Designing a nanobody against a Salinimicrobium lipocalin-like protein

Our target is a lipocalin-like domain-containing protein from Salinimicrobium: MKKYLLLLAAFGLFLFSSCSEDDDGGETENSIVATWQLTAVNPTIPGWDLSACDENPEITFSTNGSADWTLYDSENNCAAVSSTGDWVKNSDGTYTITIPDVGEFDGTVNFSGANKFTFNTSVQTFPVVLTFEK

Here is the starting nanobody, numbered sequentially along its chain: EVQLVESGGGLVQPGGSLRLSCAASGRTFFILAMGWFRQAPGQEREFVALIFFIGSVTDYSDSAKGRFTISRDNAKNTVYLQMNSLKPEDTGVYFCAASTNNGLTFNYWGQGTQVTVSS

Modelled complex:
């Protein structure tokens, strides 16, 4: 009777402790799942002129793995143009963003608080850094 | 969808010059390279010139090098081909092409503009 009650108490306390540790803010505080504006591209890529329209390109990352772009065509009165791709967080902690007819972008995500991150990627072997803000 | 529209073709005498233009519209944000290809009647389409948007690096075919210059408007998805010292063998339809994978493949093509070099 006493031995069985001690085992139940220890097991119950362990389960509650595990639930509390699921609330570690590291992964849950900073996530790309949101709508972000593209505010910088480094190096500057001619044709990726963020000043050509008042609206910055936007991307929405969804929990289902979709990555929905809204772009603005400066050659057509900054009309909105949509594109849908995919994203995944890889097991090594890198991210892969795939845009149909464009390609794959593998890289690292670095947060500067909850409202800003950089995506450090490359095109072939040429380094490119994208800055996203809420 | 990307649309490419060429202009500036025409008839010119040997030794003359032409400037071709290609304007891109639509989903242009992901374009990383643009180039020019040409096709003479009964011939295969051949490479002429390419500009990479990252680093603004240019490349030319042997027949174009020294006579043709590819350039780009920094604020627009528009590329130009300045063609100097034109020869009859430069005659053909000139196509603009765009690449989203930095010149590995060309996914978008214009309708072409005719260049005729004849006396």
């Amino acid at each position: 009777m006493k031995k069985y009650l001690l085992l139940l108490a220890a097991f119950g306390l362990f389960l509650f402790s595990s639930c509390s540790e699921d609330d570690d803010g590291g992964e849950t505080e900073n996530s790309i799942v949101a709508t972000w504006q593209l505010t910088a591209v480094n190096p500057t890529i001619p044709g990726w002129d963020l000043s050509a329209c008042d609206e910055n390109p936007e991307i929405t990352f969804s929990t289902n793995g979709s990555a929905d772009w809204t772009l603005y065509d400066s050659e057509n009165n900054c009309a909105a143009v949509s594109s849908t791709g995919d994203w995944v967080k890889n097991s090594d902690g890198t991210y892969t963003i795939t845009i149909p007819d464009v390609g794959e972008f593998d890289g690292t995500v670095n947060f500067s608080g909850a409202n800003k991150f950089t995506f450090n990627t490359s095109v072939q072997t040429f380094p490119v850094v994208l800055t996203f803000e809420k | 969808e990307v649309q490419l529209v060429e202009s500036g073709g025409g008839l010119v005498q040997p030794g003359g010059s032409l400037r071709l233009s290609c304007a891109a519209s639509g989903r242009t944000f992901f374009i990383l390279a643009m180039g020019w290809f040409r096709q003479a009647p009964g011939q295969e389409r051949e490479f002429v010139a390419l500009i990479f948007f990252i680093g603004s690096v240019t490349d030319y075919s042997d027949s174009a090098k020294g006579r043709f210059t590819i350039s780009r408007d920094n604020a627009k998805n528009t590329v130009y081909l300045q063609m100097n010292s034109l020869k009859p063998e430069d005659t053909g339809v000139y196509f603009c092409a765009a690449s989203t994978n930095n010149g590995l493949t060309f996914n978008y093509w214009g309708q072409g503009t005719q260049v005729t070099v004849s006396s």

Every structure and binding effect we discuss is predicted by computation, and none is measured.

1. We begin in CDR1 with L32→F, and the modelled interaction gets much stronger. Leucine lies against the target's W48 and V123; phenylalanine keeps both and also reaches V102 and Q124. Elsewhere, the binder's N77 gains a hydrogen bond to target E75, while its T100 loses one to the backbone of target D101. The broader ring probably fills this largely hydrophobic patch more completely. This variant becomes the current lead.

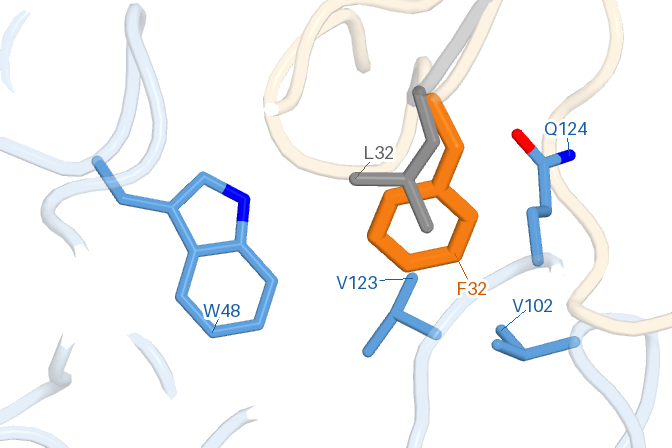
L32→F among target W48, V102, V123 and Q124, with the old binder laid onto the new pose, the old side chain gray, the new one orange and the target's residues blue. Only one of the repeated predictions is pictured each time, with dashes for its possible hydrogen bonds; only those that persist from model to model count as bonds in the text.

2. Next comes G103→L in CDR3, which ranks far below the current lead. Glycine has no steady contact with the target, and leucine only grazes the target's Q124. A greasy side chain with so little to bury against may be a poor fit, though the contacts hardly explain so large a drop. We keep glycine.

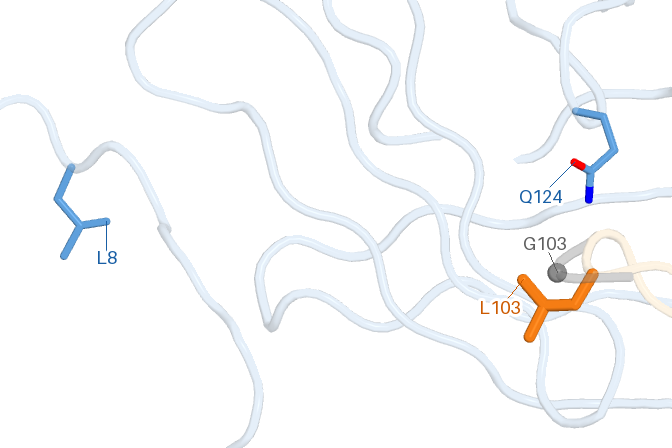
G103→L, shown with target L8 and Q124.

3. In CDR2, F52→T makes the modelled interaction much weaker. In the current lead, this phenylalanine rests against the target's Y4, Q124 and F126. With threonine, the nanobody has no reliably predicted placement, so we cannot describe new contacts. A short, polar side chain presumably cannot replace the ring's broad surface.

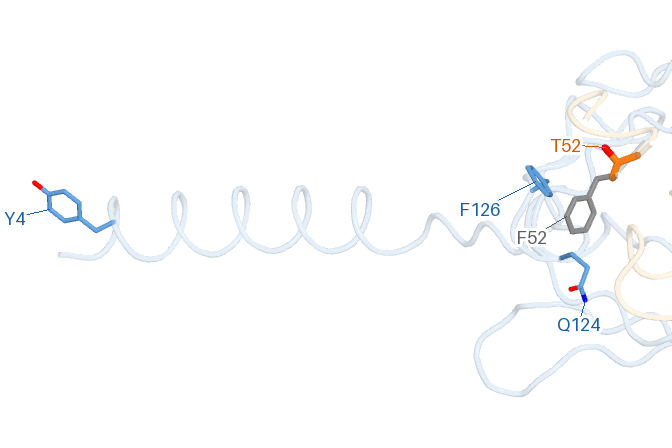
F52→T beside target Y4, Q124 and F126.

4. With F52→S, the variant ranks much lower too. Serine is smaller still, with little to offer the target's Y4, Q124 and F126, and again the binding arrangement is uncertain. Both results suggest that a hydroxyl is no substitute for the packing that phenylalanine supplies.

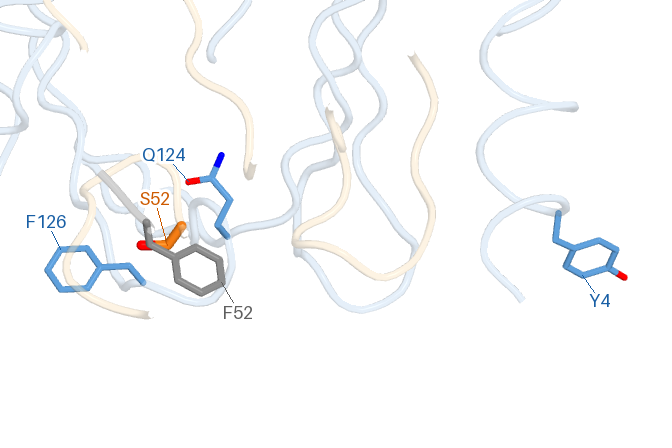
F52→S with target Y4, Q124 and F126.

5. Back in CDR1, F29→G sharply weakens the modelled interaction. F29 does two jobs: it forms a backbone hydrogen bond with the target's W48, and its ring lies on the strand residues L71 and V81. Glycine retains only a faint touch on W48. Removing the ring probably leaves that hydrophobic surface uncovered, and the extra flexibility may unsettle the hydrogen bond.

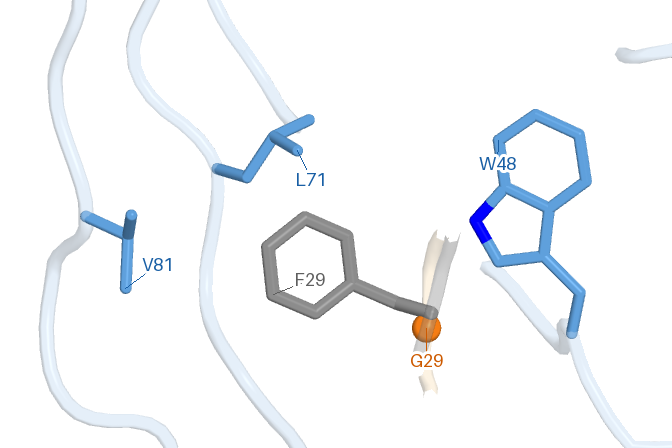
F29→G near target W48, L71 and V81.

6. The CDR3 mutation S99→L ranks far lower than the current lead. Serine hydrogen-bonds to the target's Q124, whereas leucine can only press against it. The binder's G103 picks up a backbone hydrogen bond to Q124, but its L104 loses contact with that residue. We can infer that a small, neutral hydrogen-bonding group suits this spot better than hydrophobic bulk.

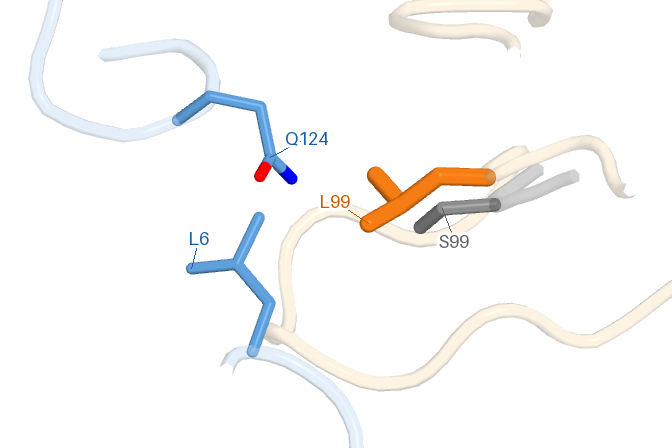
S99→L, shown with target L6 and Q124.

7. Now take F52→I in CDR2: the modelled interaction gets weaker. Isoleucine no longer meets the target's Y4 and only brushes Q124 and F126. It is hydrophobic like phenylalanine, so that property alone seems insufficient. A branched side chain probably lacks the reach and flat face of the ring.

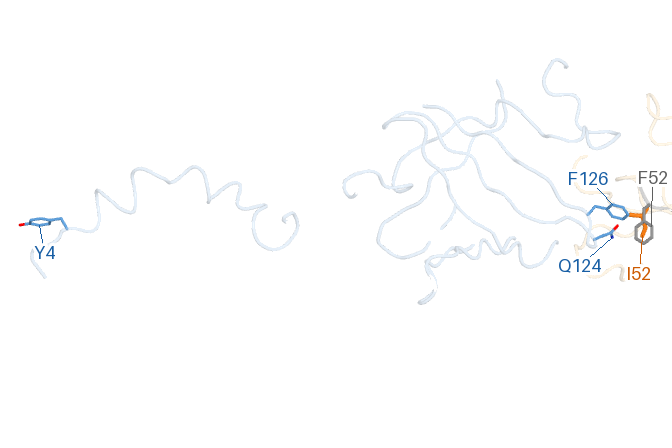
F52→I alongside target Y4, Q124 and F126.

8. For F52→Y, the ranking falls a long way. Tyrosine still lies against the target's Q124 and F126, although the Y4 contact disappears. The only chemical addition is a hydroxyl, which may be awkward to accommodate, but the contacts do not fully account for the size of the loss. Even an aromatic replacement can be costly here.

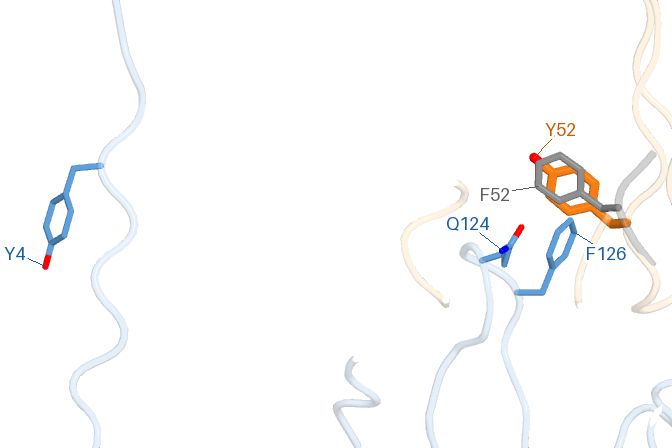
F52→Y next to target Y4, Q124 and F126.

9. F52→L gives a much weaker modelled interaction. In place of the ring's contacts with target Y4, Q124 and F126, we get no trustworthy arrangement of the complex. As with isoleucine, an aliphatic side chain appears unable to stand in for the ring, though why leucine fares worse is unclear. The current lead keeps F52.

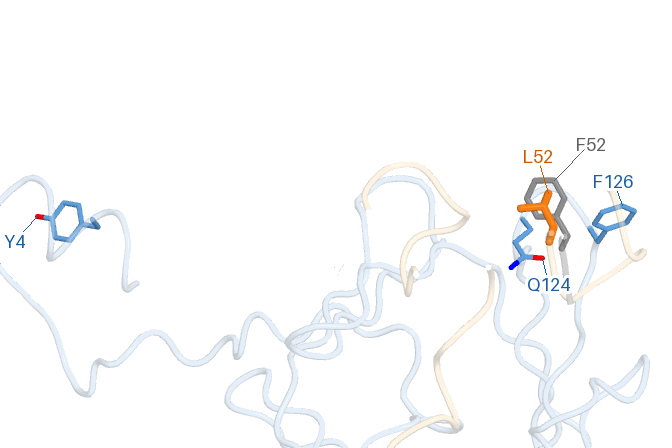
F52→L with target Y4, Q124 and F126 drawn.

10. With R27→N in CDR1, the ranking is essentially unchanged. Arginine leans on the target's V81, which the shorter asparagine scarcely reaches. Meanwhile, the binder's F30 gains contact with target I99, and its F53 with target P46. Either those gains offset the loss or the arginine contributes little. The mutation is not carried forward.

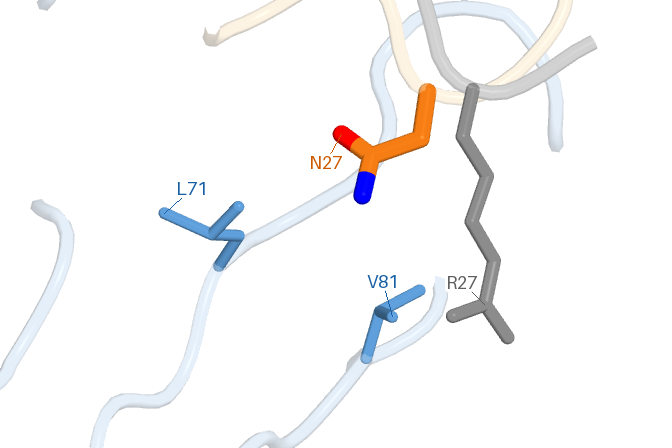
R27→N near target L71 and V81.

11. I54→Y, in CDR2, ranks below the current lead. Isoleucine sits against the target's I45, V123 and F126. Tyrosine keeps these and adds P43 and V128, while the binder's G103 gains a backbone hydrogen bond to target Q124. So the contacts do not explain the decline; perhaps this hydrophobic cluster fits a compact, nonpolar side chain more comfortably.

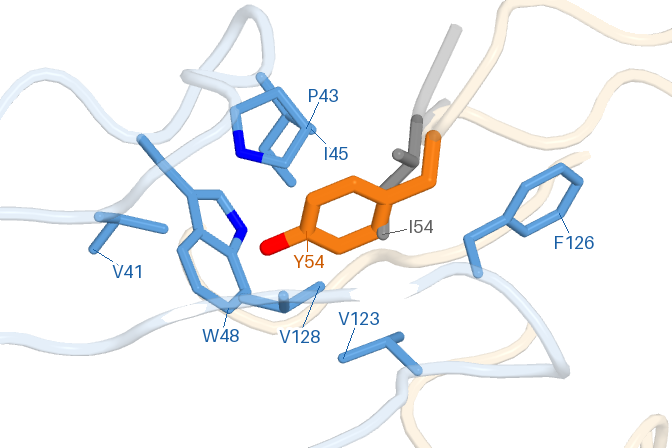
I54→Y among target P43, I45, V123, F126 and V128.

12. When we make L104→Y in CDR3, the modelled interaction weakens. Leucine touches the target's Y4 and Q124. Tyrosine gives up Y4, lies against Q124 and T125, and hydrogen-bonds to both their backbones and to T125 itself. The binder's F53 also gains contact with target P46. New hydrogen bonds must pay for displacing water, and these may not, so leucine stays.

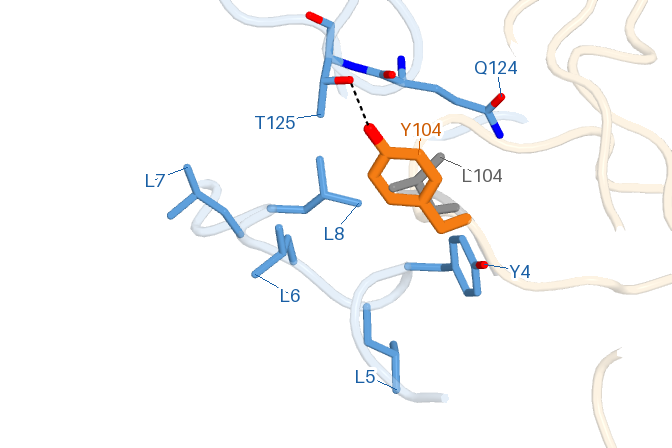
L104→Y with target residues Y4 to L8, Q124 and T125.

13. G103→D, also in CDR3, ranks higher. Neither glycine nor aspartate has a steady contact with the target, so the interface offers no direct explanation. Aspartate might favor a useful loop shape or sit comfortably in water, either of which could set it apart from leucine at this position. The current lead now carries L32→F + G103→D.

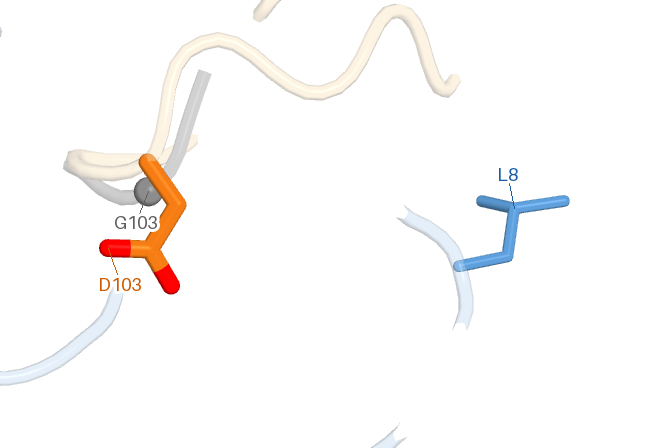
G103→D, shown with target L8.

14. On that background, F52→K weakens the modelled interaction. Phenylalanine here contacts the target's Q124 and F126, while lysine merely skims Q124 and T125. The binder's F32 gains contact with target F105, and its I54 with target V128, without making up the difference. A flexible, charged chain seems a poor partner for the target's F126 ring, and we retain F52.

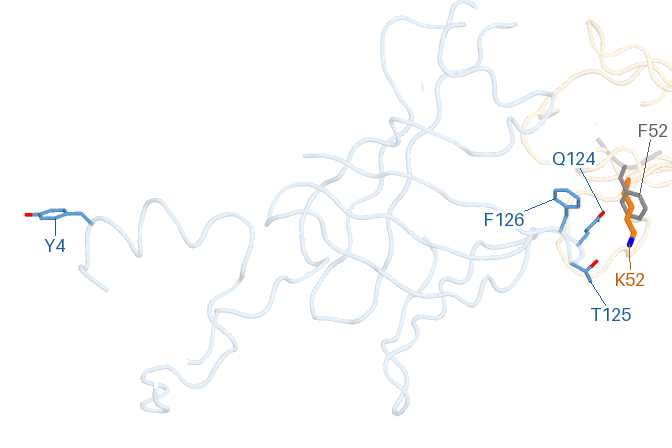
F52→K beside target Y4, Q124, T125 and F126.

15. The CDR2 mutation G55→Y leaves the ranking about where it was. Glycine makes no persistent contact, and tyrosine reaches the target's P43. Aromatic rings often pack well on proline, but this contact is probably too peripheral to matter much. There is room for the ring, yet no clear benefit, so the current lead stands.

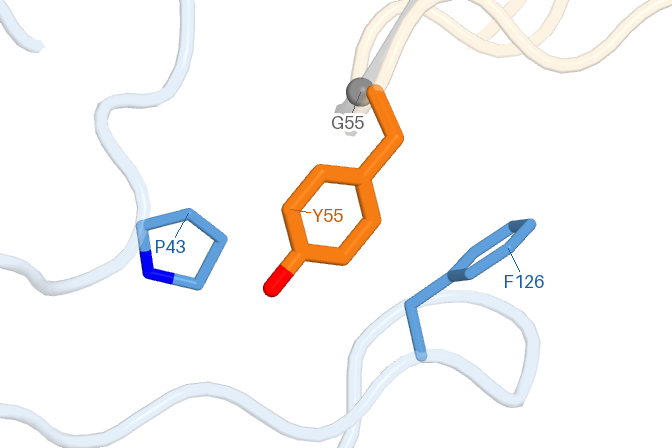
G55→Y near target P43 and F126.

16. With S99→D in CDR3, the modelled interaction becomes far weaker. Serine's hydrogen bond to the target's Q124 gives way to a complex that cannot be placed with any certainty. Aspartate is polar, but it is charged, larger than serine and normally unable to donate a hydrogen bond. Taken with the leucine result, this points to a preference for the small, neutral hydroxyl.

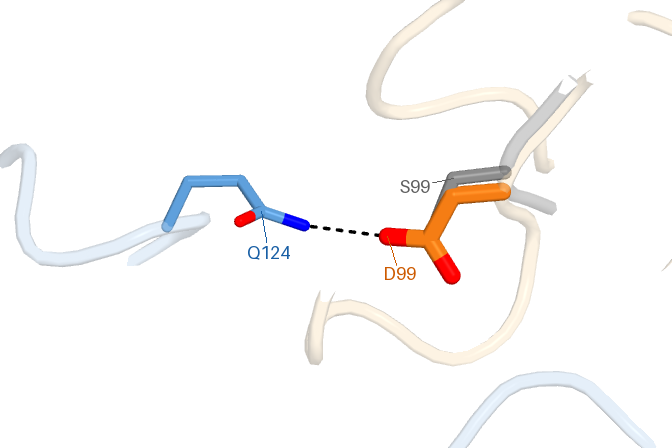
S99→D, shown with target Q124.

17. F29→W in CDR1 ranks about level with the current lead. Tryptophan preserves the backbone hydrogen bond to the target's W48 and the packing against L71, D73 and V81, although the neighboring binder residue F30 loses touch with L71. Given the glycine result, this site seems to need a substantial side chain but to accept either ring. We keep phenylalanine.

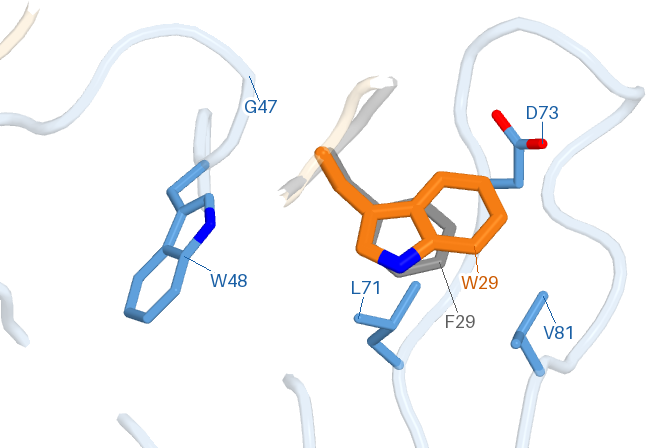
F29→W among target G47, W48, L71, D73 and V81.

The best design overall carries L32→F + G103→D and ranks far above the starting nanobody, with an interface predicted at moderate confidence: EVQLVESGGGLVQPGGSLRLSCAASGRTFFIFAMGWFRQAPGQEREFVALIFFIGSVTDYSDSAKGRFTISRDNAKNTVYLQMNSLKPEDTGVYFCAASTNNDLTFNYWGQGTQVTVSS

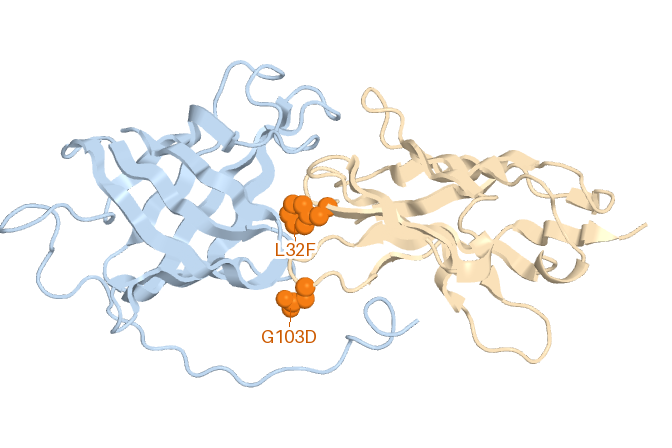
The whole final complex, with the target pale blue, the binder pale orange and the side chains that differ from the start as orange spheres.

So what does this target want from a binder? The predictions favor aromatic coverage of its hydrophobic surface. In CDR1, that means phenylalanine at 32, against target W48, V102, V123 and Q124, and phenylalanine or tryptophan at 29, over target L71 and V81. The binder's F30 also covers this surface, though it is never varied. In CDR2, they favor phenylalanine at 52, against target Q124 and F126, over every replacement tried, and compact isoleucine at 54, against target I45, V123 and F126.

In CDR3, the predictions favor serine at 99 to hydrogen-bond with target Q124, leucine at 104 to rest against it, and aspartate at 103, for reasons the contacts leave open. The binder's N101 and N102 add hydrogen bonds nearby but are untested. Binder positions 27 and 55 appear more forgiving, on one mutation each.

The changes to avoid, by these predictions, are stripping the side chain from binder position 29, replacing F52, putting leucine or aspartate at 99, leucine at 103, or tyrosine at 54 or 104. Those tyrosines show that extra contacts alone do not ensure stronger predicted binding.